User: The target is an odorant binding protein from Dendrolimus: MKIQIVVLFSILVVVSRAERTPYHLPEKETENLLQVGSQCLTETNVPTETWDAIKKDKYEHDDIYKKFLFCMMTKLEFVDDQGHPIKNKLYGTFKEDDLKKVIDKCGADPKGDTPVDVTYSFYKCCIDNTNIRIAI

The starting minibinder is: SEEERQRRQMRRLIRLARRLKREFRRMPRREREEFERLEREFMDVRGKDPRKAERVARKLLRIMAKHGVVESPDELTPQQMLTLLQIQFVV

The predicted pose of the binder on its target:
């Protein structure tokens, strides 16, 4: 009984608990992240039974997960409605040069048949090429 | 502005979520089990039966008020309760 909600918040907190470096956002960005997260959880109609299992760090990325990620990324203005990264918003949030290089690399030509898929391809590339987790 | 109001509300909900986390560990087992049962019921009925969702949210708020997390059972709307329960896992 794997639950998408733990994984959904973990998308923005980055899933590895023990091996990743905490990346602290300013308070304003953290509040916005939580607000958008709450909105997107509601919009994707996550099943109620998943709440009791929300204690795990990682969850398989299924279609519901990818739709939630797209909802988050568009509301945060990290991607446009076609799933293409909005670099100035991403740089405004992730300021370190190493992170900006990953954003540039992963954002050059993310692949996918739908905006949801394009967004996930960008996200997956970023996660695979960084060692951070967003800490709340 | 509306954005500023939303941020103030989220800051409040974050504080309440942290307090709930602390006080939940201190609840007697029976109360923790009742709170968890009510959480599941709330999640089940929200979006389906608004009046029942409101009654369940009020029951949750009564437990929270008993333990000093909120000042009264009327402190949060059902939507604010939903947001609180959604963010408590990450704060």
């Amino acid at each position: 009984m794997k639950i998408q909600i733990v994984v959904l918040f973990s998308i923005l907190v980055v899933v590895s608990r023990a091996e990743r470096t905490p990346y602290h956002l300013p308070e304003k960005e953290t509040e916005n992240l939580l607000q958008v997260g709450s909105q997107c959880l509601t919009e994707t109609n996550v099943p109620t039974e998943t709440w009791d299992a929300i204690k795990k760090d990682k969850y398989e990325h299924d279609d519901i997960y990818k739709k939630f990620l797209f909802c988050m990324m568009t509301k945060l203005e990290f991607v446009d409605d076609q799933g293409h990264p909005i670099k100035n918003k991403l740089y405004g949030t992730f300021k370190e040069d190493d992170l900006k290089k990953v954003i540039d690399k992963c954002g050059a030509d993310p692949k996918g048949d739908t905006p949801v898929d394009v967004t996930y391809s960008f996200y997956k590339c970023c996660i695979d090429n960084t060692n951070i987790r967003i800490a709340i | 502005s509306e954005e500023e109001r939303q941020r103030r509300q989220m800051r409040r909900l974050i504080r309440l979520a942290r307090r709930l986390k602390r006080e939940f560990r201190r609840m007697p087992r029976r109360e923790r089990e009742e709170f968890e049962r009510l959480e599941r019921e709330f999640m089940d009925v929200r979006g389906k039966d608004p009046r029942k969702a409101e009654r369940v949210a009020r029951k949750l708020l009564r437990i929270m008020a008993k333990h000093g997390v909120v000042e009264s059972p009327d402190e949060l709307t059902p939507q604010q309760m939903l947001t609180l329960l959604q963010i408590q896992f990450v704060v």

Reply: All structures and mutation effects here are inferred from computational predictions, not measured.

User: Is the binder mutant Met43Gln a predicted improvement over the starting design?

Reply: No, it's on par. In binder helix 2, Met43 rests against target Trp51, whereas glutamine hydrogen-bonds to target Thr48. One contact seems to substitute for the other, and the starting sequence remains the working design.

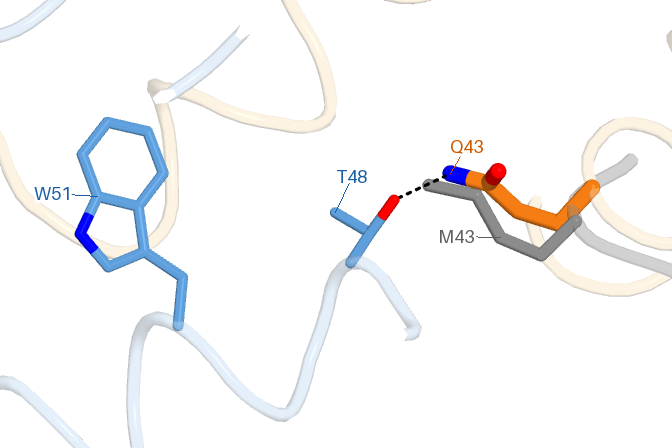
Met43Gln with target Thr48 and Trp51, showing the old side chain in gray, the new in orange and target residues in blue. Each close-up shows one of several predicted models, with close polar atoms joined by dashes; the description keeps to bonds found in a majority of the models.

User: Would Val90Leu be expected to outcompete the working design?

Reply: Yes, plausibly it would. In binder helix 4, Val90 contacts target Ile136, while leucine meets target Leu34, Gly37 and Leu41. The pose shifts and binder Met10 loses target Glu31 and Leu34, but the longer nonpolar side chain probably fits this hydrophobic patch better. Leu90 is kept.

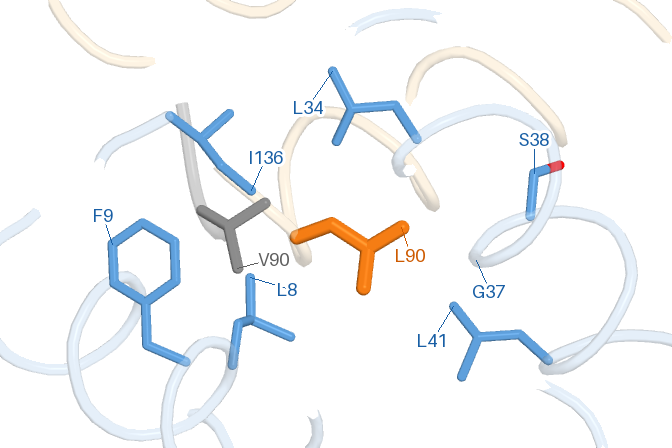
Val90Leu with target Leu34, Gly37, Leu41 and Ile136.

User: Does Met10Ile/Gln86Arg/Phe89Gln improve predicted binding, or is it a liability?

Reply: It improves predicted binding. In binder helix 1, Ile10 touches target Gln35 as methionine does. In helix 4, Arg86 still lies against target Ser38 and Leu41, but trades glutamine's Trp51 contact and hydrogen bonds to Ser38 and Thr42 for a hydrogen bond to the target's Val46 backbone. Binder Phe89 leans on target Trp51 and Lys55; Gln89 hydrogen-bonds to both through its backbone and touches Leu41 and Trp51.

As the pose shifts, binder Arg18 hydrogen-bonds to the target's Ile136 backbone and binder Leu90 reaches target Trp51, while binder Ile87 and Val91 lose target Leu34 and Ile136, respectively. No single mutation can be credited, and all three carry forward.

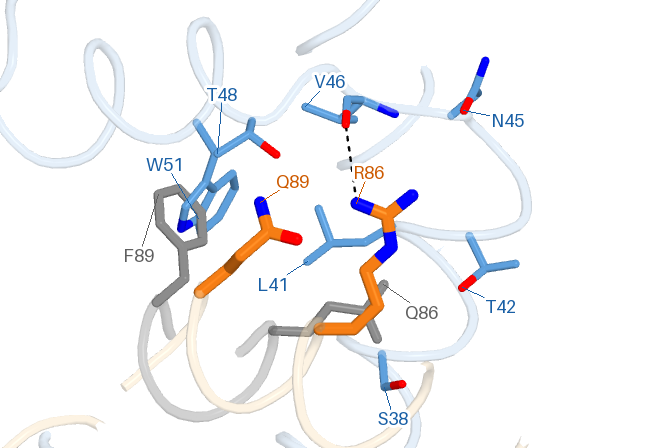
Gln86Arg/Phe89Gln with target Ser38, Leu41, Val46 and Trp51.

User: Is Leu61Arg predicted to bind more tightly or more loosely than the working design?

Reply: Far more loosely, with no reliable placement on the target. Leu61, in binder helix 3, has no lasting target contact, so the interface doesn't explain this. A charge here may disrupt the binder's own fold.

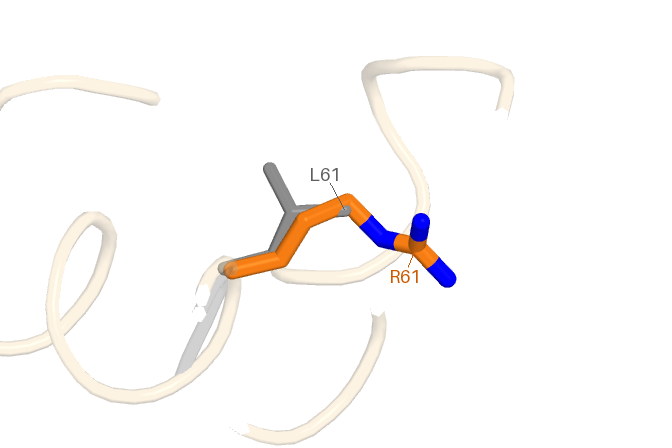
Leu61Arg overlaid on the earlier pose, with no target residue close enough to draw.

User: Choose one label for the predicted effect of Arg18Lys: beneficial, detrimental or neutral.

Reply: Strongly detrimental. Arg18, in binder helix 1, hydrogen-bonds to the target's Ile136 backbone, but lysine only rests against that residue. The pose moves, and binder Val91 regains target Ile136. Since the charge is preserved, arginine's reach or hydrogen-bonding geometry may be what matters.

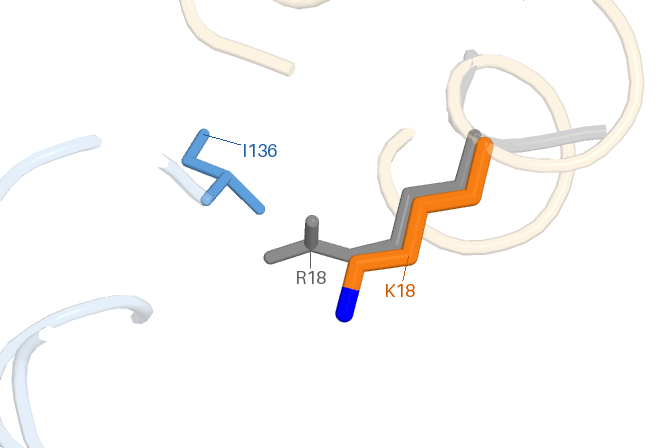
Arg18Lys with target Ile136, the old binder overlaid on the new pose.

User: Is Arg86Lys expected to bind less or more avidly than the working design?

Reply: Much less avidly. Binder Arg86 lies along target Ser38 and Leu41 and bonds to the Val46 backbone, while lysine holds no stable contact in a shifted pose. Its shorter side chain and single amine apparently cannot replace arginine's broad guanidinium group.

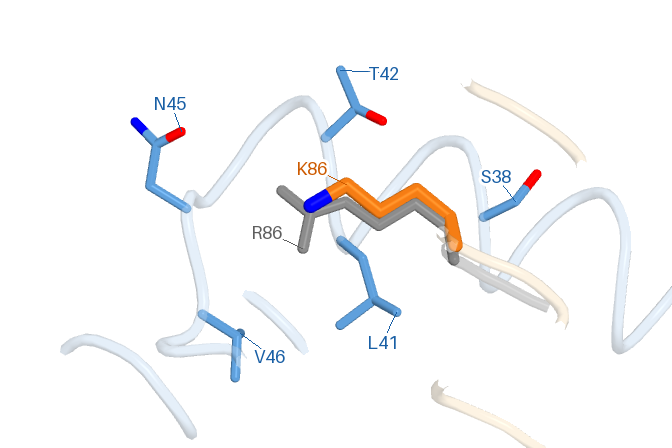
Arg86Lys with target Ser38, Leu41 and Val46.

User: Is Met64Ala a predicted improvement over the working design?

Reply: Yes, an improvement. Neither residue at this site in binder helix 3 steadily contacts the target. Binder Arg7 now sits near target Lys28, but neighboring positive charges don't explain a gain. The smaller side chain might let the binder's helices settle differently. Ala64 joins the working design.

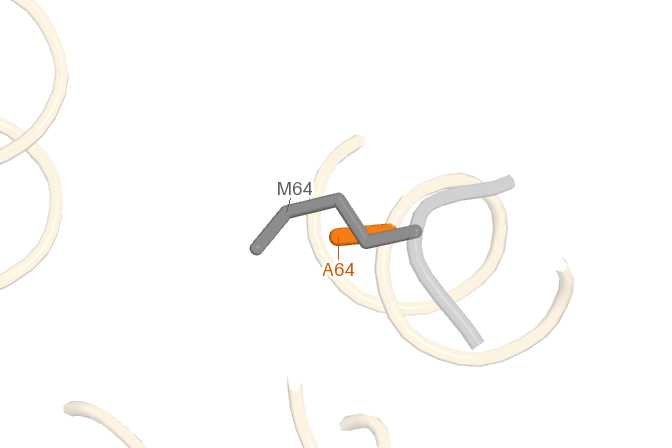
Met64Ala, with no target residue close enough to draw.

User: Would Arg18Leu be expected to outcompete the working design?

Reply: No, plausibly it would lose. Binder Arg18 now only grazes target Thr30, Leu34 and Ile136, and leucine keeps no consistent contact. Although two of those neighbors are nonpolar, leucine may be too short to benefit.

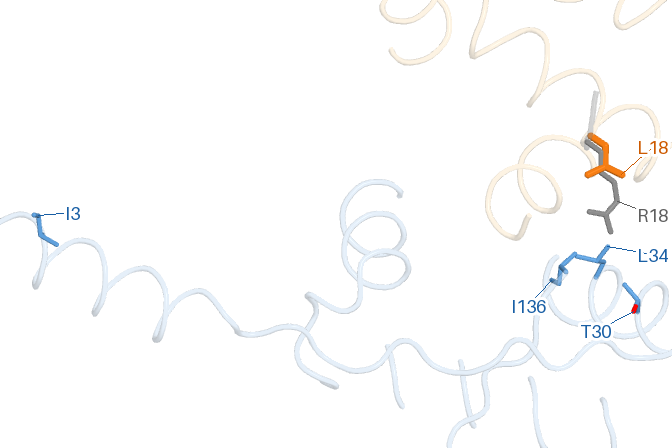
Arg18Leu with target Thr30, Leu34 and Ile136.

User: Does Leu90Glu improve predicted binding, or is it a liability?

Reply: It's a severe liability, leaving no dependable model of the complex. Binder Leu90 nestles among target Leu34, Gly37, Leu41 and Trp51. Burying a carboxylate in that nonpolar patch would likely strip its water without supplying a compensating partner.

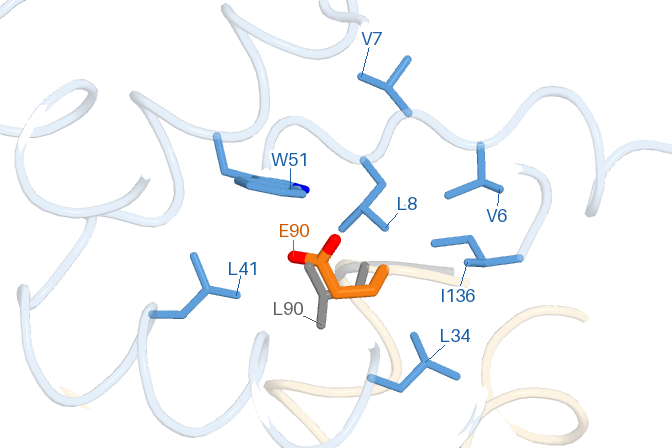
Leu90Glu overlaid on the earlier pose, with target Leu34, Leu41 and Trp51.

User: Is Arg11Lys/Arg18His/Gln89His predicted to bind more tightly or more loosely than the working design?

Reply: Much more loosely. In binder helix 1, Lys11 still touches target Glu31 but lacks arginine's salt bridge, although binder Arg7 picks one up with Glu31. Binder His18 loses arginine's light contacts. Binder Gln89 currently hydrogen-bonds to target Thr48 and, through its backbone, Trp51. Histidine drops the Thr48 bond, lies against Trp51 and adds a backbone bond to target Lys55. The blame cannot be assigned to any one mutation.

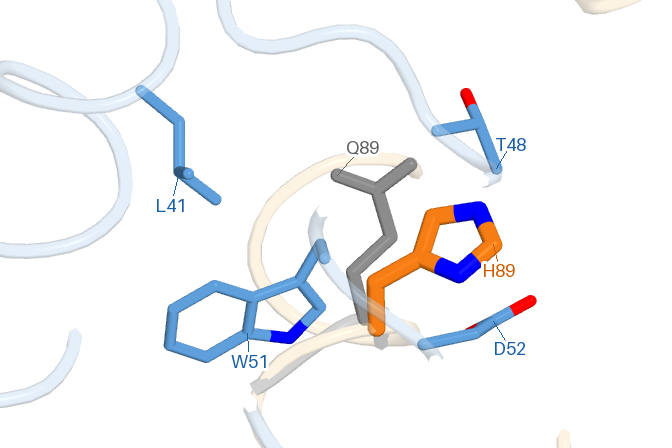
Gln89His with target Leu41, Thr48, Trp51 and Asp52.

User: Choose one label for the predicted effect of Arg25Asn/Arg40Lys/Ile87Phe: beneficial, detrimental or neutral.

Reply: Detrimental, by a wide margin. Binder position 25, in helix 1, has no lasting target contact either way. In helix 2, Lys40 loses arginine's faint contact with target Glu49. In helix 4, Ile87 skims target Leu34 and Ser38, whereas phenylalanine presses against Leu34 and Ile136.

The pose shifts, so binder Gln6, Ile10 and Arg86 gain contacts with target Gln35, Leu34 and Trp51, respectively. Binder Ile14 leaves target Glu31, and binder Arg7 and Lys21 move away from target lysines. The bulky ring may force a poorer overall fit, but its effect isn't isolated.

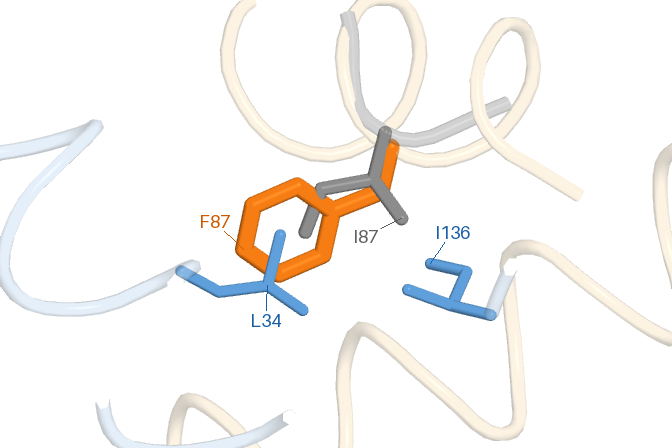
Ile87Phe with target Leu34 and Ile136, the old binder overlaid on the new pose.

User: Is Arg86Glu expected to bind less or more avidly than the working design?

Reply: Far less avidly, and no convincing bound arrangement emerges. Glutamate is shorter and cannot donate arginine's hydrogen bond to the target's Val46 backbone. Since lysine also fares badly, this position seems to need arginine's shape, with positive charge alone being insufficient.

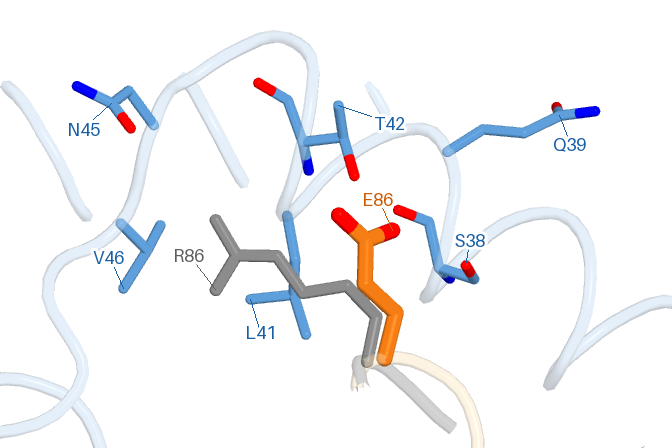
Arg86Glu overlaid on the earlier pose, with target Ser38, Leu41 and Val46.

User: Is Arg11Asn a predicted improvement over the working design?

Reply: No, it's a large step backward. Binder Asn11 still touches target Glu31, but a neutral amide cannot form arginine's salt bridge. Binder Arg7 also moves away from target Lys28. The lost bridge is the likely cause, consistent with its loss in the mutant containing Arg11Lys.

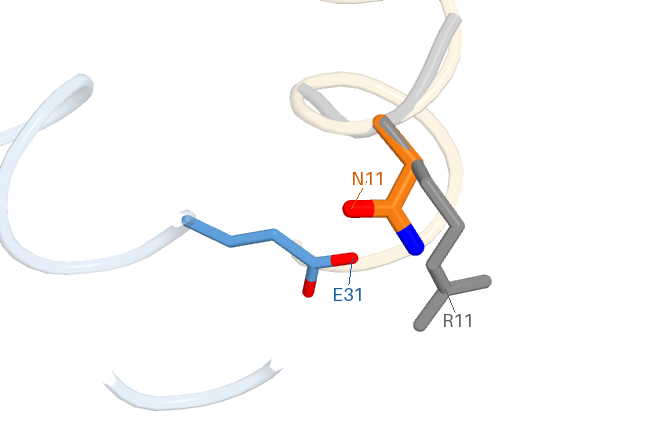
Arg11Asn with target Glu31.

User: Would Arg18Gln be expected to outcompete the working design?

Reply: No, it would probably lose. Glutamine gives up arginine's glancing contacts with target Thr30, Leu34 and Ile136. Polar, nonpolar and positive replacements all fall short, suggesting that arginine's length and shape matter, though such faint contacts offer only a partial explanation.

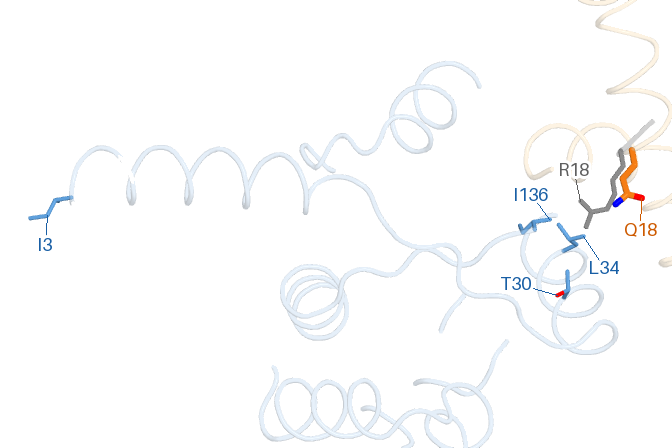
Arg18Gln with target Thr30, Leu34 and Ile136.

User: Does Ile14Lys improve predicted binding, or is it a liability?

Reply: It's a major liability, and the binder's placement becomes uncertain. Ile14, in binder helix 1, sits against target Glu31 and Leu34. Lysine could in principle pair with the glutamate, but compact nonpolar packing appears to matter more.

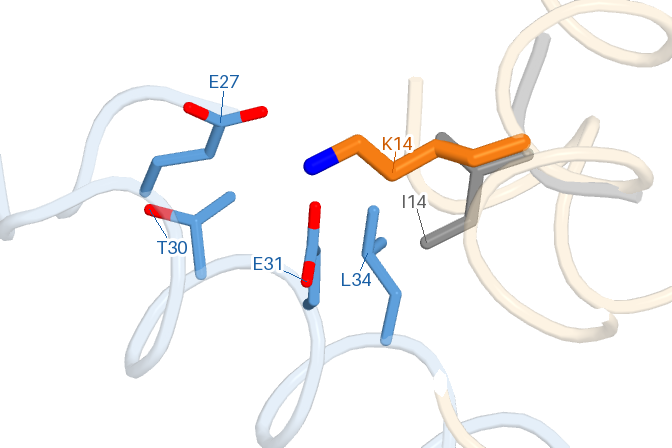
Ile14Lys overlaid on the earlier pose, with target Glu27, Thr30, Glu31 and Leu34.

User: Is Thr83Arg/Leu90Tyr/Val91Arg predicted to bind more tightly or more loosely than the working design?

Reply: Far more loosely, with no trustworthy pose to show new contacts. In the working design, Thr83 in helix 4 brushes target Ser38, Leu90 fills the hydrophobic patch, and Val91 in the terminal loop touches target Leu34. Larger, more polar side chains may crowd this surface, but their effects can't be separated.

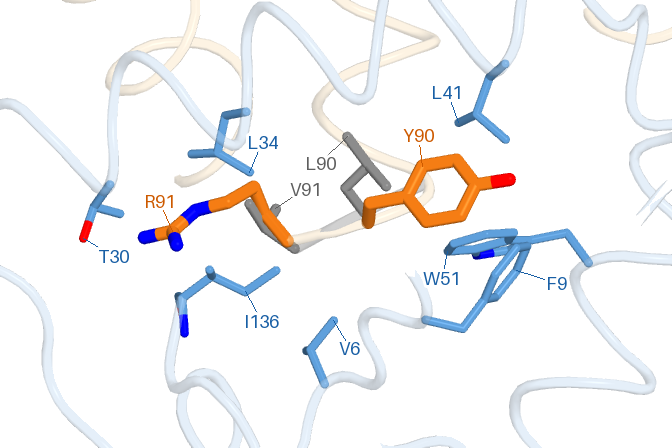
Leu90Tyr/Val91Arg overlaid on the earlier pose, with target Leu34, Leu41, Trp51 and Ile136.

User: Which design is best overall?

Reply: The one carrying Met10Ile/Met64Ala/Gln86Arg/Phe89Gln/Val90Leu. Its interface is confidently modelled, and it is predicted to bind far better than the start.

Its sequence is: SEEERQRRQIRRLIRLARRLKREFRRMPRREREEFERLEREFMDVRGKDPRKAERVARKLLRIAAKHGVVESPDELTPQQMLTLLRIQQLV

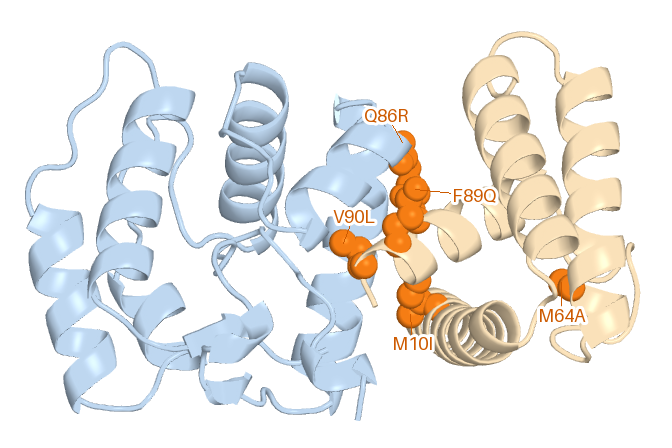
The final complex, with the target pale blue, the binder pale orange and side chains that differ from the start as orange spheres.

User: What does this target want from a binder?

Reply: The predictions favor nonpolar packing flanked by specific polar contacts, carried by binder helices 1 and 4. In helix 4, they favor leucine at 90 against target Leu34, Gly37, Leu41 and Trp51, and arginine at 86 reaching the target's Val46 backbone. In helix 1, they favor arginine at 11 paired with target Glu31, isoleucine at 14 against target Leu34, and arginine at 18 near target Ile136.

Binder Gln89 bonds to target Thr48 and Trp51, and binder Ile10 meets target Gln35, though neither is tested alone. Away from the interface, the predictions prefer alanine at binder position 64 and leucine at 61.

They argue against lysine at binder position 14, arginine at 61 and glutamate at 90, each a charge replacing a nonpolar residue. They also disfavor replacing the arginines at 11, 18 and 86, and at the last two even lysine on its own is a poor substitute.